# Nanobody mutations against Leptospira ferrous iron transport protein A

Target, ferrous iron transport protein A from Leptospira: MSKEFFVLSELPKDARGEIIEMKRESISDSFITELLELGLFPGANFKVLDKIESLGKMIVLTNGTKIGLRLLDCRFISVKVLEVDHS

Starting nanobody, numbered sequentially along the chain: QVQLQESGGGLVQPGGSLRLSCAASGSIPSKYFMGWYRQAPGKQREPVAISKLTRGPFYAEPVKGRFTISRDNAQNKVYLQMNSLKPEDTAVYYCWLFLVKDYDESWGQGTQVTVSS

Computed backbone of the complex, before any changes:
């Protein structure tokens, strides 16, 4: 039984992870298309650059690109944590 | 259901080139992503190159500048031109197709690429 899955909205600043899937029952086709177009597809690695709870926003870095996401949408993106930077 | 057929793998010396092809057949809706993942021995499967719908393609950092993905939407085919191959590129390469409507991935059976002297 795996206990290592999280949703993207749960991750702190500087966390590194891998996209696992999106919850299709809660997500529109157009949102999934936009995530894939931005590079957030299954197996993609990312780093959380910032999490601004007062604005409801999260900034992630993937493949050299900074992507701004709403925290409400990040609840539907399943991830695996790879490593948290301690430096 | 969608079936994927890869071709073009093989054994090549370092610095050499290969061109992979993948053809999709079956019930294919109009909106889908296609691309290539690879799995080296003892490693997890990883994305290599993804042909997108409207934006430029994705390339994994280790292959940028060496690999080029192209797509023939009329024939539902995707190609991966692999230049300047290195031993680190040795892996089974899988064609990947993603159906946004169903959130459904399809995988080919894989084609072996071996780069060694």
């Amino acid at each position: 039984m795996s206990k290592e899955f999280f949703v993207l909205s749960e991750l702190p600043k500087d966390a590194r992870g891998e996209i696992i899937e999106m919850k299709r029952e809660s997500i529109s086709d157009s949102f999934i298309t936009e995530l894939l177009e931005l590079g957030l597809f299954p197996g993609a690695n990312f780093k959380v650059l910032d999490k601004i709870e007062s604005l409801g926003k999260m900034i992630v870095l993937t493949n050299g690109t900074k992507i701004g996401l709403r925290l409400l949408d990040c609840r539907f993106i399943s991830v695996k944590v790879l490593e948290v930077d301690h430096s | 259901q969608v079936q994927l057929q890869e071709s073009g793998g093989g054994l090549v010396q370092p610095g050499g080139s290969l061109r992979l092809s993948c053809a999709a057949s079956g019930s294919i809706p109009s909106k889908y992503f296609m691309g290539w993942y690879r799995q080296a021995p003892g490693k997890q499967r990883e994305p290599v190159a993804i042909s997108k719908l409207t934006r430029g393609p994705f390339y994994a950092e280790p292959v940028k500048g060496r690999f080029t993905i192209s797509r023939d939407n009329a024939q539902n085919k995707v190609y991966l031109q692999m230049n300047s191959l290195k031993p680190e590129d040795t892996a089974v390469y899988y064609c990947w197709l993603f159906l946004v409507k169903d959130y459904d991935e399809s995988w080919g059976q894989g084609t072996q690429v071996t780069v060694s002297s």

All structures and binding effects described here were computed, not measured.

## Step 1: Phe33 to Lys, Tyr103 to Lys

The nanobody's Phe33, in CDR1, rested on target Leu36 and Glu37. Tyr103, in CDR3, lay against target Glu21, Met22, Arg24 and Ile32 and hydrogen-bonded to the Met22 backbone. The double mutation left the modelled interaction essentially unchanged, and neither lysine was kept. Lys33 added a salt bridge to Glu37, while Lys103 shifted toward target Ile27 and paired with Asp29. The new charge pairs may only have offset lost contacts, including the Met22 bond.

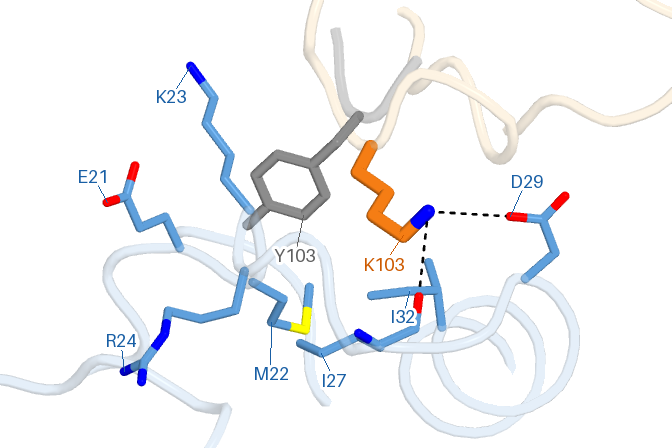
Tyr103 to Lys near target Met22, Arg24, Ile27 and Asp29, with the old side chain gray, the new one orange and target residues blue. Only one of the repeated predictions is pictured each time, with dashes for its possible hydrogen bonds; the text goes by what most predictions agree on, which may be fewer bonds.

## Step 2: Leu53 to Trp, Asp102 to Leu

Leu53, in CDR2, bonded through its backbone to target Glu37, and CDR3's Asp102 grazed target Arg24. This variant was inferior by the score and was dropped. It could not be placed reliably on the target, so any clash from the bulky tryptophan is conjecture.

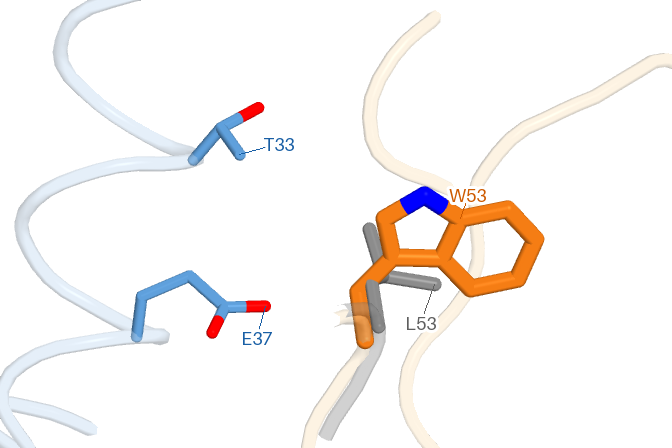
Leu53 to Trp beside target Thr33 and Glu37.

## Step 3: Thr54 to Arg, Phe58 to Tyr, Asp102 to Gly, Asp104 to Ser

In CDR2, Thr54 hydrogen-bonded to target Glu37 through backbone and side chain, and Phe58 leaned on target Phe41 and Asn63. Asp102 skimmed target Arg24, while Asp104 had no lasting contact. The modelled interaction got stronger, and this became the parent sequence.

Arg54 kept the backbone bond and lay along Glu37, Tyr58 kept its predecessor's partners, and Gly102 and Ser104 added no contacts. Removing acids and adding an arginine plausibly suited this acidic face, though no single mutation can be credited.

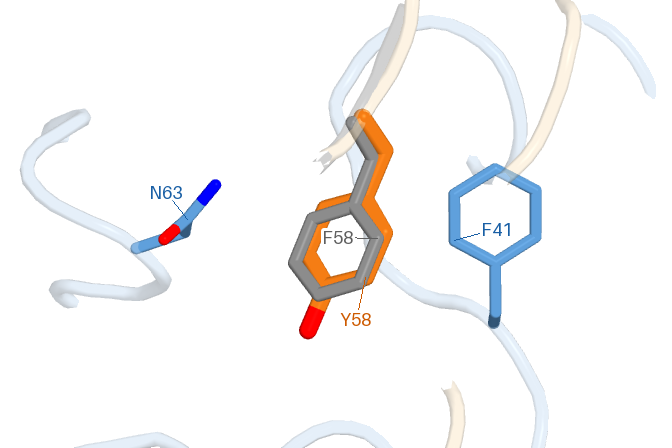
Phe58 to Tyr with target Phe41 and Asn63.

## Step 4: Arg55 to Gly, Tyr58 to Phe

CDR2's Arg55 lay against target Glu37 and bonded to it through the backbone, while Tyr58 covered target Phe41 and Asn63. By the score, the variant was level with the parent sequence, which stayed. Gly55 still made the backbone bond and Phe58 touched the same residues, suggesting that the arginine side chain and tyrosine hydroxyl contributed little.

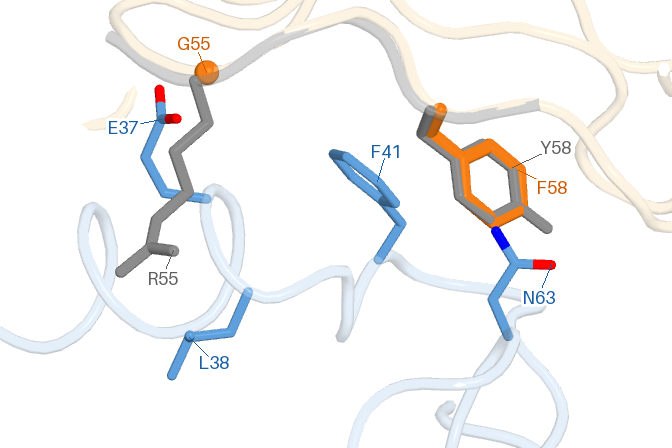
Arg55 to Gly and Tyr58 to Phe near target Glu37, Phe41 and Asn63.

## Step 5: Phe33 to Tyr, Val100 to Ala

Phe33 sat on the target helix at Thr33, Leu36 and Glu37, and CDR3's Val100 touched target Asp29 and Ile32. The modelled interaction held steady, and both mutations were set aside. Tyr33 gained a hydrogen bond to Glu37 but lost Thr33, and Ala100 reached only Ile32. Small gains and losses may have cancelled.

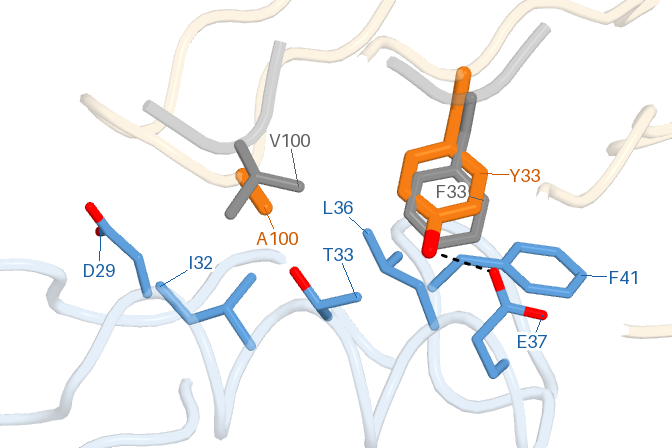
Phe33 to Tyr and Val100 to Ala along target Asp29, Ile32, Leu36 and Glu37.

## Step 6: Phe33 to His, Arg54 to Ser

Both original residues pressed on target Glu37, with Phe33 also covering target Thr33 and Leu36. The variant was far inferior by the score and was discarded. No dependable binding geometry emerged. Shrinking both side chains may have left the helix poorly covered, although polarity alone is an unlikely cause, since Lys33 had been tolerated.

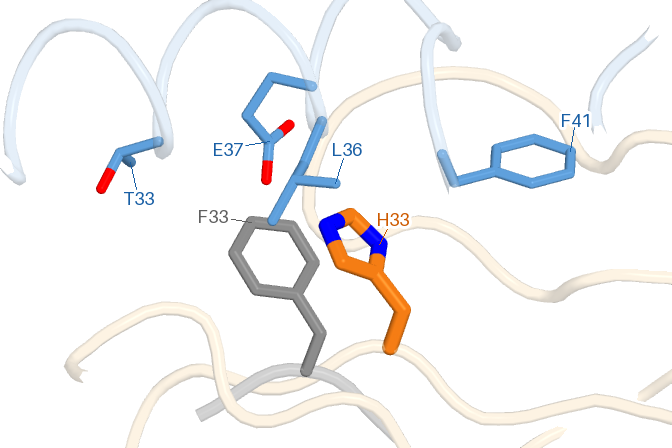
Phe33 to His facing target Thr33, Leu36, Glu37 and Phe41.

## Step 7: Tyr58 to Thr, Trp96 to Ile

Tyr58 rested on target Phe41 and Asn63, and Trp96, in CDR3, only brushed target Pro42. The score showed no real difference, so the parent sequence remained. Thr58 hardly reached the target and Ile96 lost touch, but the nanobody's Phe98 moved from target Ile32 onto Phe41 and Pro42, perhaps compensating for the missing rings.

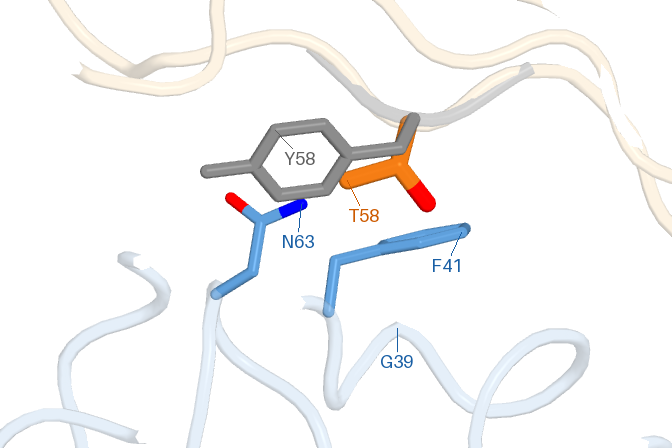
Tyr58 to Thr near target Gly39, Phe41 and Asn63.

## Step 8: Lys52 to Gly, Arg54 to Thr, Phe98 to Leu, Gly102 to Asp

CDR2's Lys52 bonded to the backbone of target Glu37 and, like Arg54, lay against that residue. Phe98, in CDR3, touched target Ile32 and Leu36, and Gly102 grazed target Arg24. The modelled interaction was about as strong as before, and nothing was carried forward.

Gly52 nearly lost contact, Thr54 bonded to Glu37, Leu98 met Leu36 and target Pro42, and Asp102 stayed peripheral. New bonds from the CDR3 backbone to Arg24 may have balanced the losses.

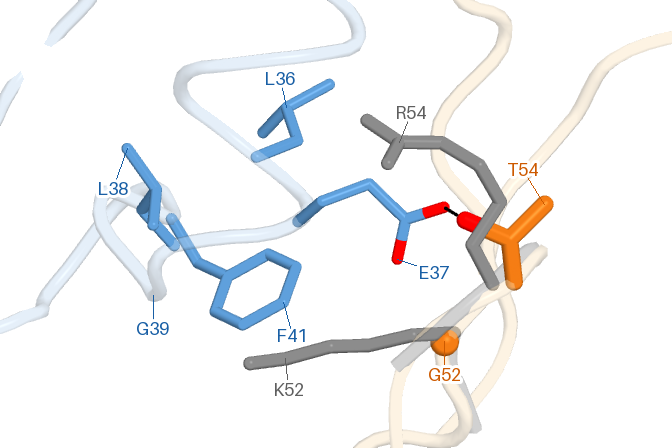
Lys52 to Gly and Arg54 to Thr around target Glu37, Leu38 and Gly39.

## Step 9: Lys31 to Leu, Lys52 to Arg

Lys31, in CDR1, had no persistent partner, whereas Lys52 bonded to the backbone of target Glu37. This pair was neither superior nor inferior by the score and was not adopted. Leu31 just reached target Thr33. Arg52 kept the bond and also touched target Phe41, so it appeared to do much the same job as lysine.

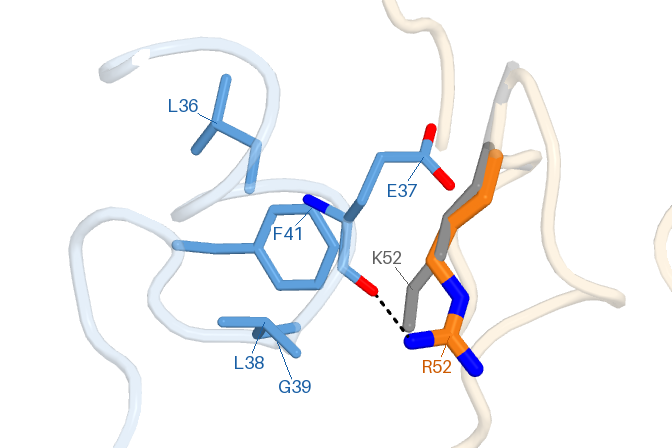
Lys52 to Arg beside target Glu37 and Phe41.

## Step 10: Phe33 to Trp, Gly102 to Ser

Phe33 lay across target Thr33, Leu36 and Glu37, with Gly102 at the edge of target Arg24. The modelled interaction got much weaker, and the parent sequence stood. The complex was too uncertain to read contacts from. Tryptophan may be too wide for a site that accepted tyrosine and lysine, but Ser102 was not tested separately.

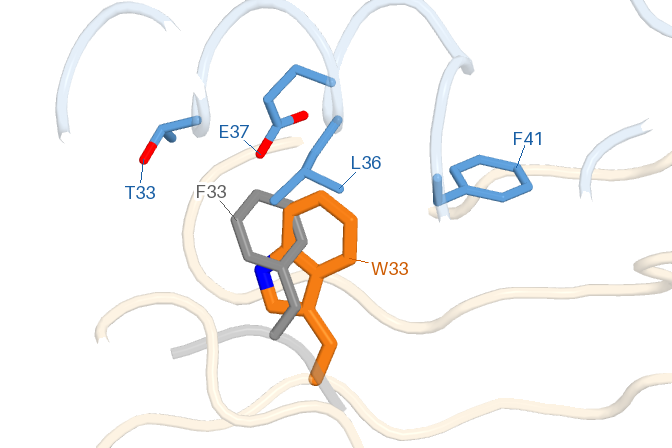
Phe33 to Trp against target Thr33, Leu36, Glu37 and Phe41.

## Step 11: Ile50 to Thr, Tyr59 to Ser

In CDR2, Ile50 contacted target Phe41, and the Tyr59 backbone bonded to target Asn63. The result was inferior by the score and was rejected. Both new residues made only glancing contact with those partners. Threonine offers an aromatic ring less hydrophobic surface than isoleucine does, which probably mattered, though so might the lost backbone bond.

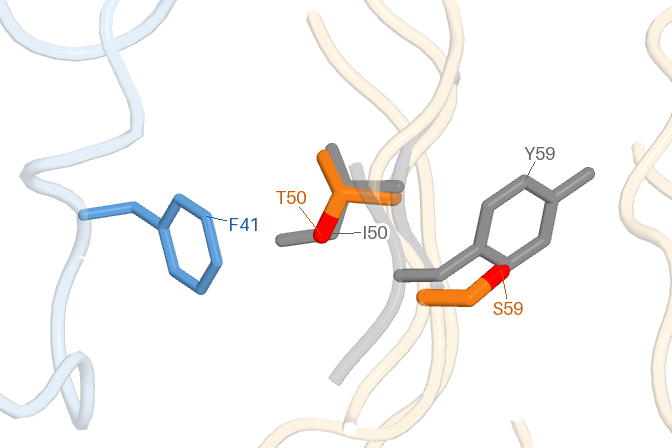
Ile50 to Thr and Tyr59 to Ser with target Phe41.

## Step 12: Arg54 to Leu, Tyr58 to Gln

Arg54 lay along target Glu37, and Tyr58 on target Phe41 and Asn63. With both replaced, the modelled interaction got weaker, so neither mutation was kept. Each new residue retained the old partners, but the nanobody's Tyr59 lost its backbone bond to Asn63. Since threonine had been tolerated at both positions, the missing charge or ring alone does not explain the decline.

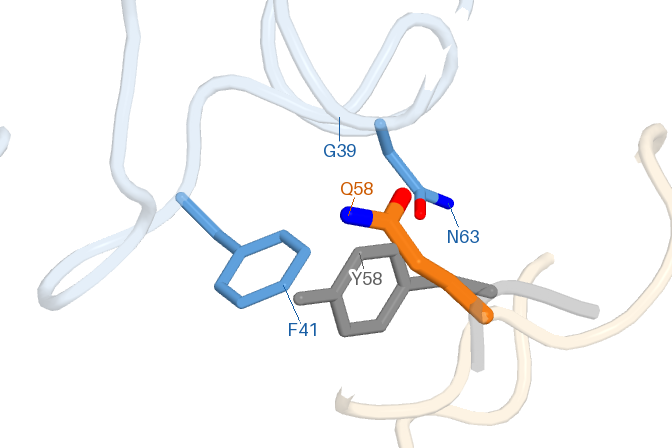
Tyr58 to Gln near target Gly39, Phe41 and Asn63.

## Step 13: Phe98 to Leu, Lys101 to His

Within CDR3, Phe98 touched target Ile32 and Leu36, while Lys101 scarcely reached target Asp29. The variant was far superior by the score and became the parent sequence.

His101 settled against Asp29 and hydrogen-bonded to it, and Leu98 joined the nanobody's Trp96 on target Pro42. A compact ring may hold a hydrogen-bond donor in place better than flexible lysine does. Leu98 had brought no net gain in step 8, which hints at His101 or the pairing, but neither was tested alone.

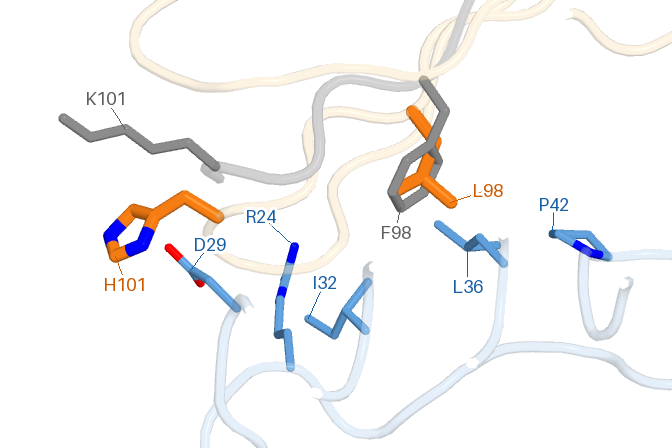
Phe98 to Leu and Lys101 to His with target Asp29, Ile32, Leu36 and Pro42.

## Step 14: Ile50 to Phe, Val100 to Tyr, His101 to Asn, Tyr103 to Asn

Ile50 touched target Phe41, Val100 met target Asp29 and Ile32, and His101 bonded to Asp29. Tyr103 spanned target Glu21, Met22, Arg24 and Ile32. These mutations weakened the modelled interaction and were dropped.

Phe50 stayed on Phe41, but Tyr100 moved to target Thr33 and Glu37, Asn101 lost the Asp29 bond, and Asn103 only skimmed Arg24. The nanobody's Tyr37 and Trp96 also stopped packing against target Pro42, suggesting a less snug fit overall.

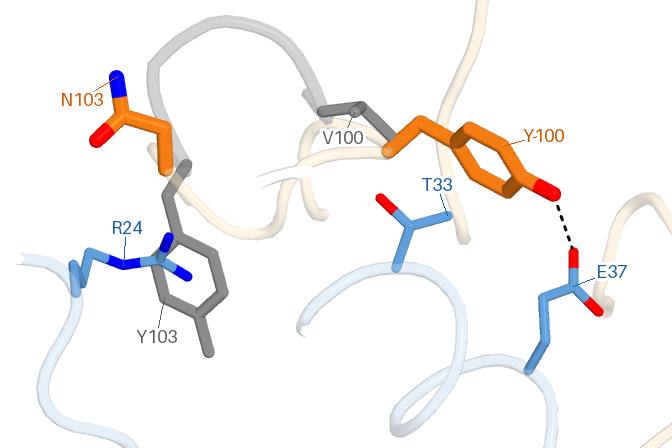
Val100 to Tyr and Tyr103 to Asn near target Arg24, Thr33 and Glu37, with the old binder laid onto the new pose.

## Step 15: Phe33 to His, Lys52 to Met, Leu53 to Asn, Arg55 to Tyr

All the original residues engaged target Glu37, Phe33 by packing and the CDR2 residues through hydrogen bonds. By the score this variant was far inferior, and it went no further. Its position on the target was unresolved. His33 had now appeared in two large declines, although rebuilding so much around Glu37 could also have been responsible.

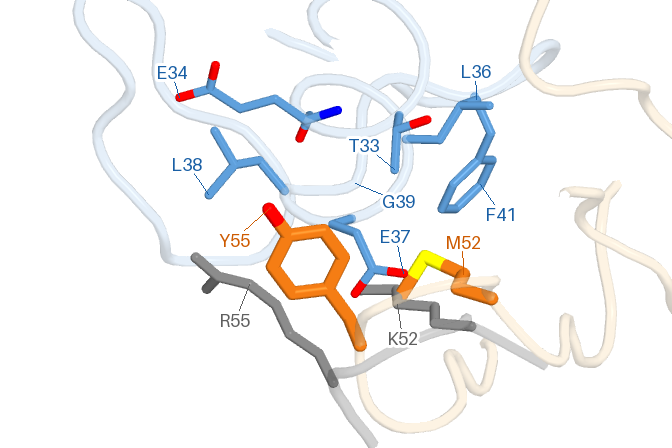
Lys52 to Met and Arg55 to Tyr near target Glu34, Glu37 and Leu38, with the variant laid onto the earlier design's pose.

## Step 16: Arg55 to Ile, Leu98 to Asp, Val100 to Phe, Gly102 to Ala

Arg55 touched target Glu37 and Leu38, Leu98 sat on target Pro42, and Val100 met target Asp29 and Ile32. Gly102 lay loosely by target Arg24 and Asp29. The modelled interaction became much weaker, leaving the parent sequence in place. No trustworthy complex was predicted. Burying an acid in a hydrophobic patch and crowding position 100 are plausible, unconfirmed causes.

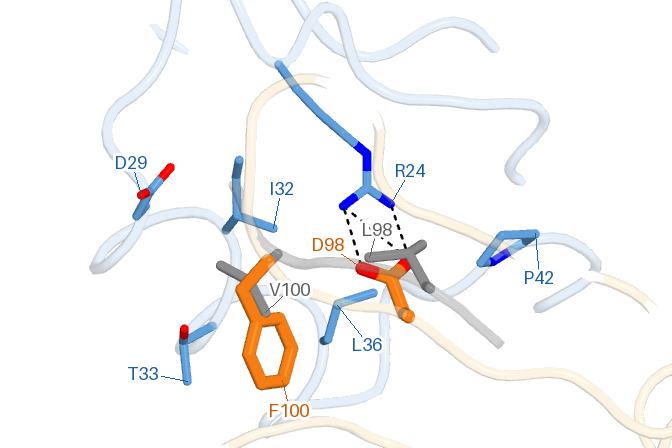
Leu98 to Asp and Val100 to Phe near target Asp29, Ile32, Leu36 and Pro42.

## Step 17: Tyr59 to Asn, Leu99 to Gln

Neither CDR2's Tyr59 nor CDR3's Leu99 held a steady target contact in this parent sequence. The variant proved superior by the score and took its place. Asn59 bonded through its backbone to target Asn63, Gln99 remained uninvolved, and the nanobody's Phe33, Lys52 and Trp96 all gained contact with target Phe41. The benefit was probably indirect, through how the loops sat.

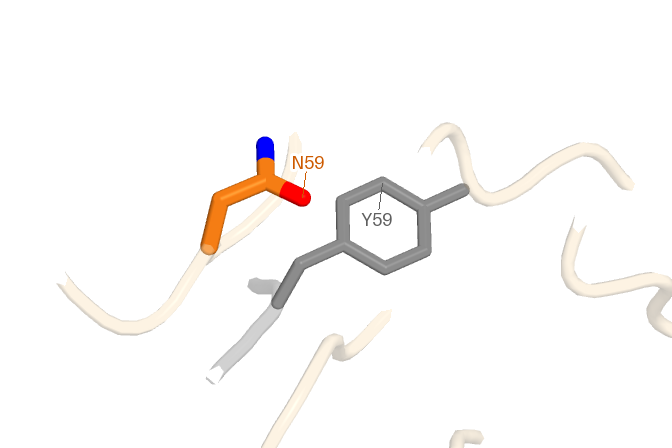
Tyr59 to Asn, with no target residue close enough to be drawn.

## Step 18: Lys31 to Leu, Lys52 to Arg, Asn59 to Tyr, Gly102 to Asp

Lys31 grazed target Thr33, and Lys52 engaged target Glu37 and Phe41. The backbones of Asn59 and Gly102 bonded to target Asn63 and Arg24, respectively. The modelled interaction got weaker, and the mutations were not retained.

Leu31 stayed peripheral, and Arg52 and Tyr59 preserved the old contacts. Asp102, however, lost the Arg24 bond, and neighbouring His101 no longer packed against target Asp29. Glycine may help this version of CDR3, although Asp102 had been tolerated in step 8.

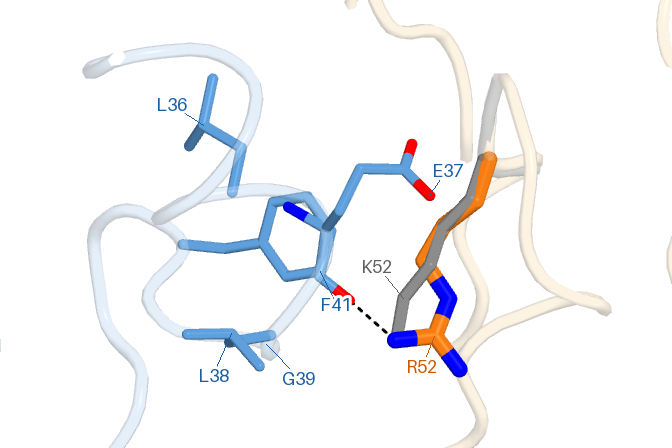
Lys52 to Arg next to target Glu37, Gly39 and Phe41.

## Step 19: Pro29 to Ser, Glu105 to Ser

CDR1's Pro29 had no regular target partner, and CDR3's Glu105 touched target Pro42. The score was effectively unchanged, so the parent sequence was kept. Neither serine made a stable contact, suggesting that Glu105 added little at an already well-covered proline.

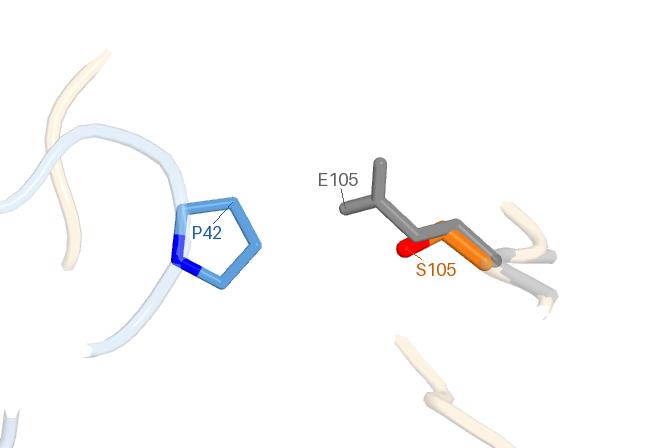
Glu105 to Ser near target Pro42.

## The resulting design

The best design came from step 17. It was far superior to the start by the score, with a confidently predicted interface, and carried Arg54, Tyr58, Asn59, Leu98, Gln99, His101, Gly102 and Ser104.

Final sequence: QVQLQESGGGLVQPGGSLRLSCAASGSIPSKYFMGWYRQAPGKQREPVAISKLRRGPYNAEPVKGRFTISRDNAQNKVYLQMNSLKPEDTAVYYCWLLQVHGYSESWGQGTQVTVSS

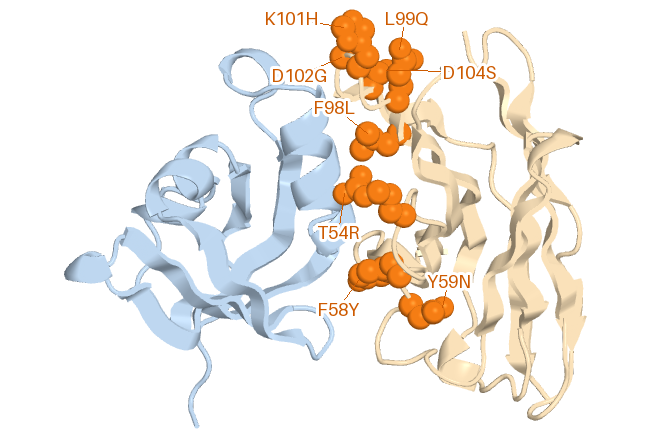
The whole final complex, with the target pale blue, the binder pale orange and side chains that differ from the start as orange spheres.

## What this target wants from a binder

The predictions favor a binder that grips the target helix at Glu37 using the backbone of CDR2 positions 53 to 55. Lysine or arginine at 52 and arginine at 54 suit this acidic surface, though smaller residues were sometimes tolerated. At binder position 33, phenylalanine covers the helix well, with tyrosine or lysine acceptable.

The target's Phe41 and Pro42 loop favors hydrophobic cover from binder Ile50, Trp96 and Leu98, helped by a ring at 58. Beside it, Asn59 belonged to the best design, with its backbone bonded to target Asn63.

Around target Arg24, Asp29 and Ile32, the favored CDR3 has a small hydrophobic residue at 100, histidine at 101, glycine at 102 and tyrosine at 103.

The predictions argue against histidine or tryptophan at 33, tryptophan at 53, threonine or phenylalanine at 50, an acid at 98 and aromatic bulk at 100. Each was tried only alongside other mutations, so these are cautions about combinations more than rules for single residues.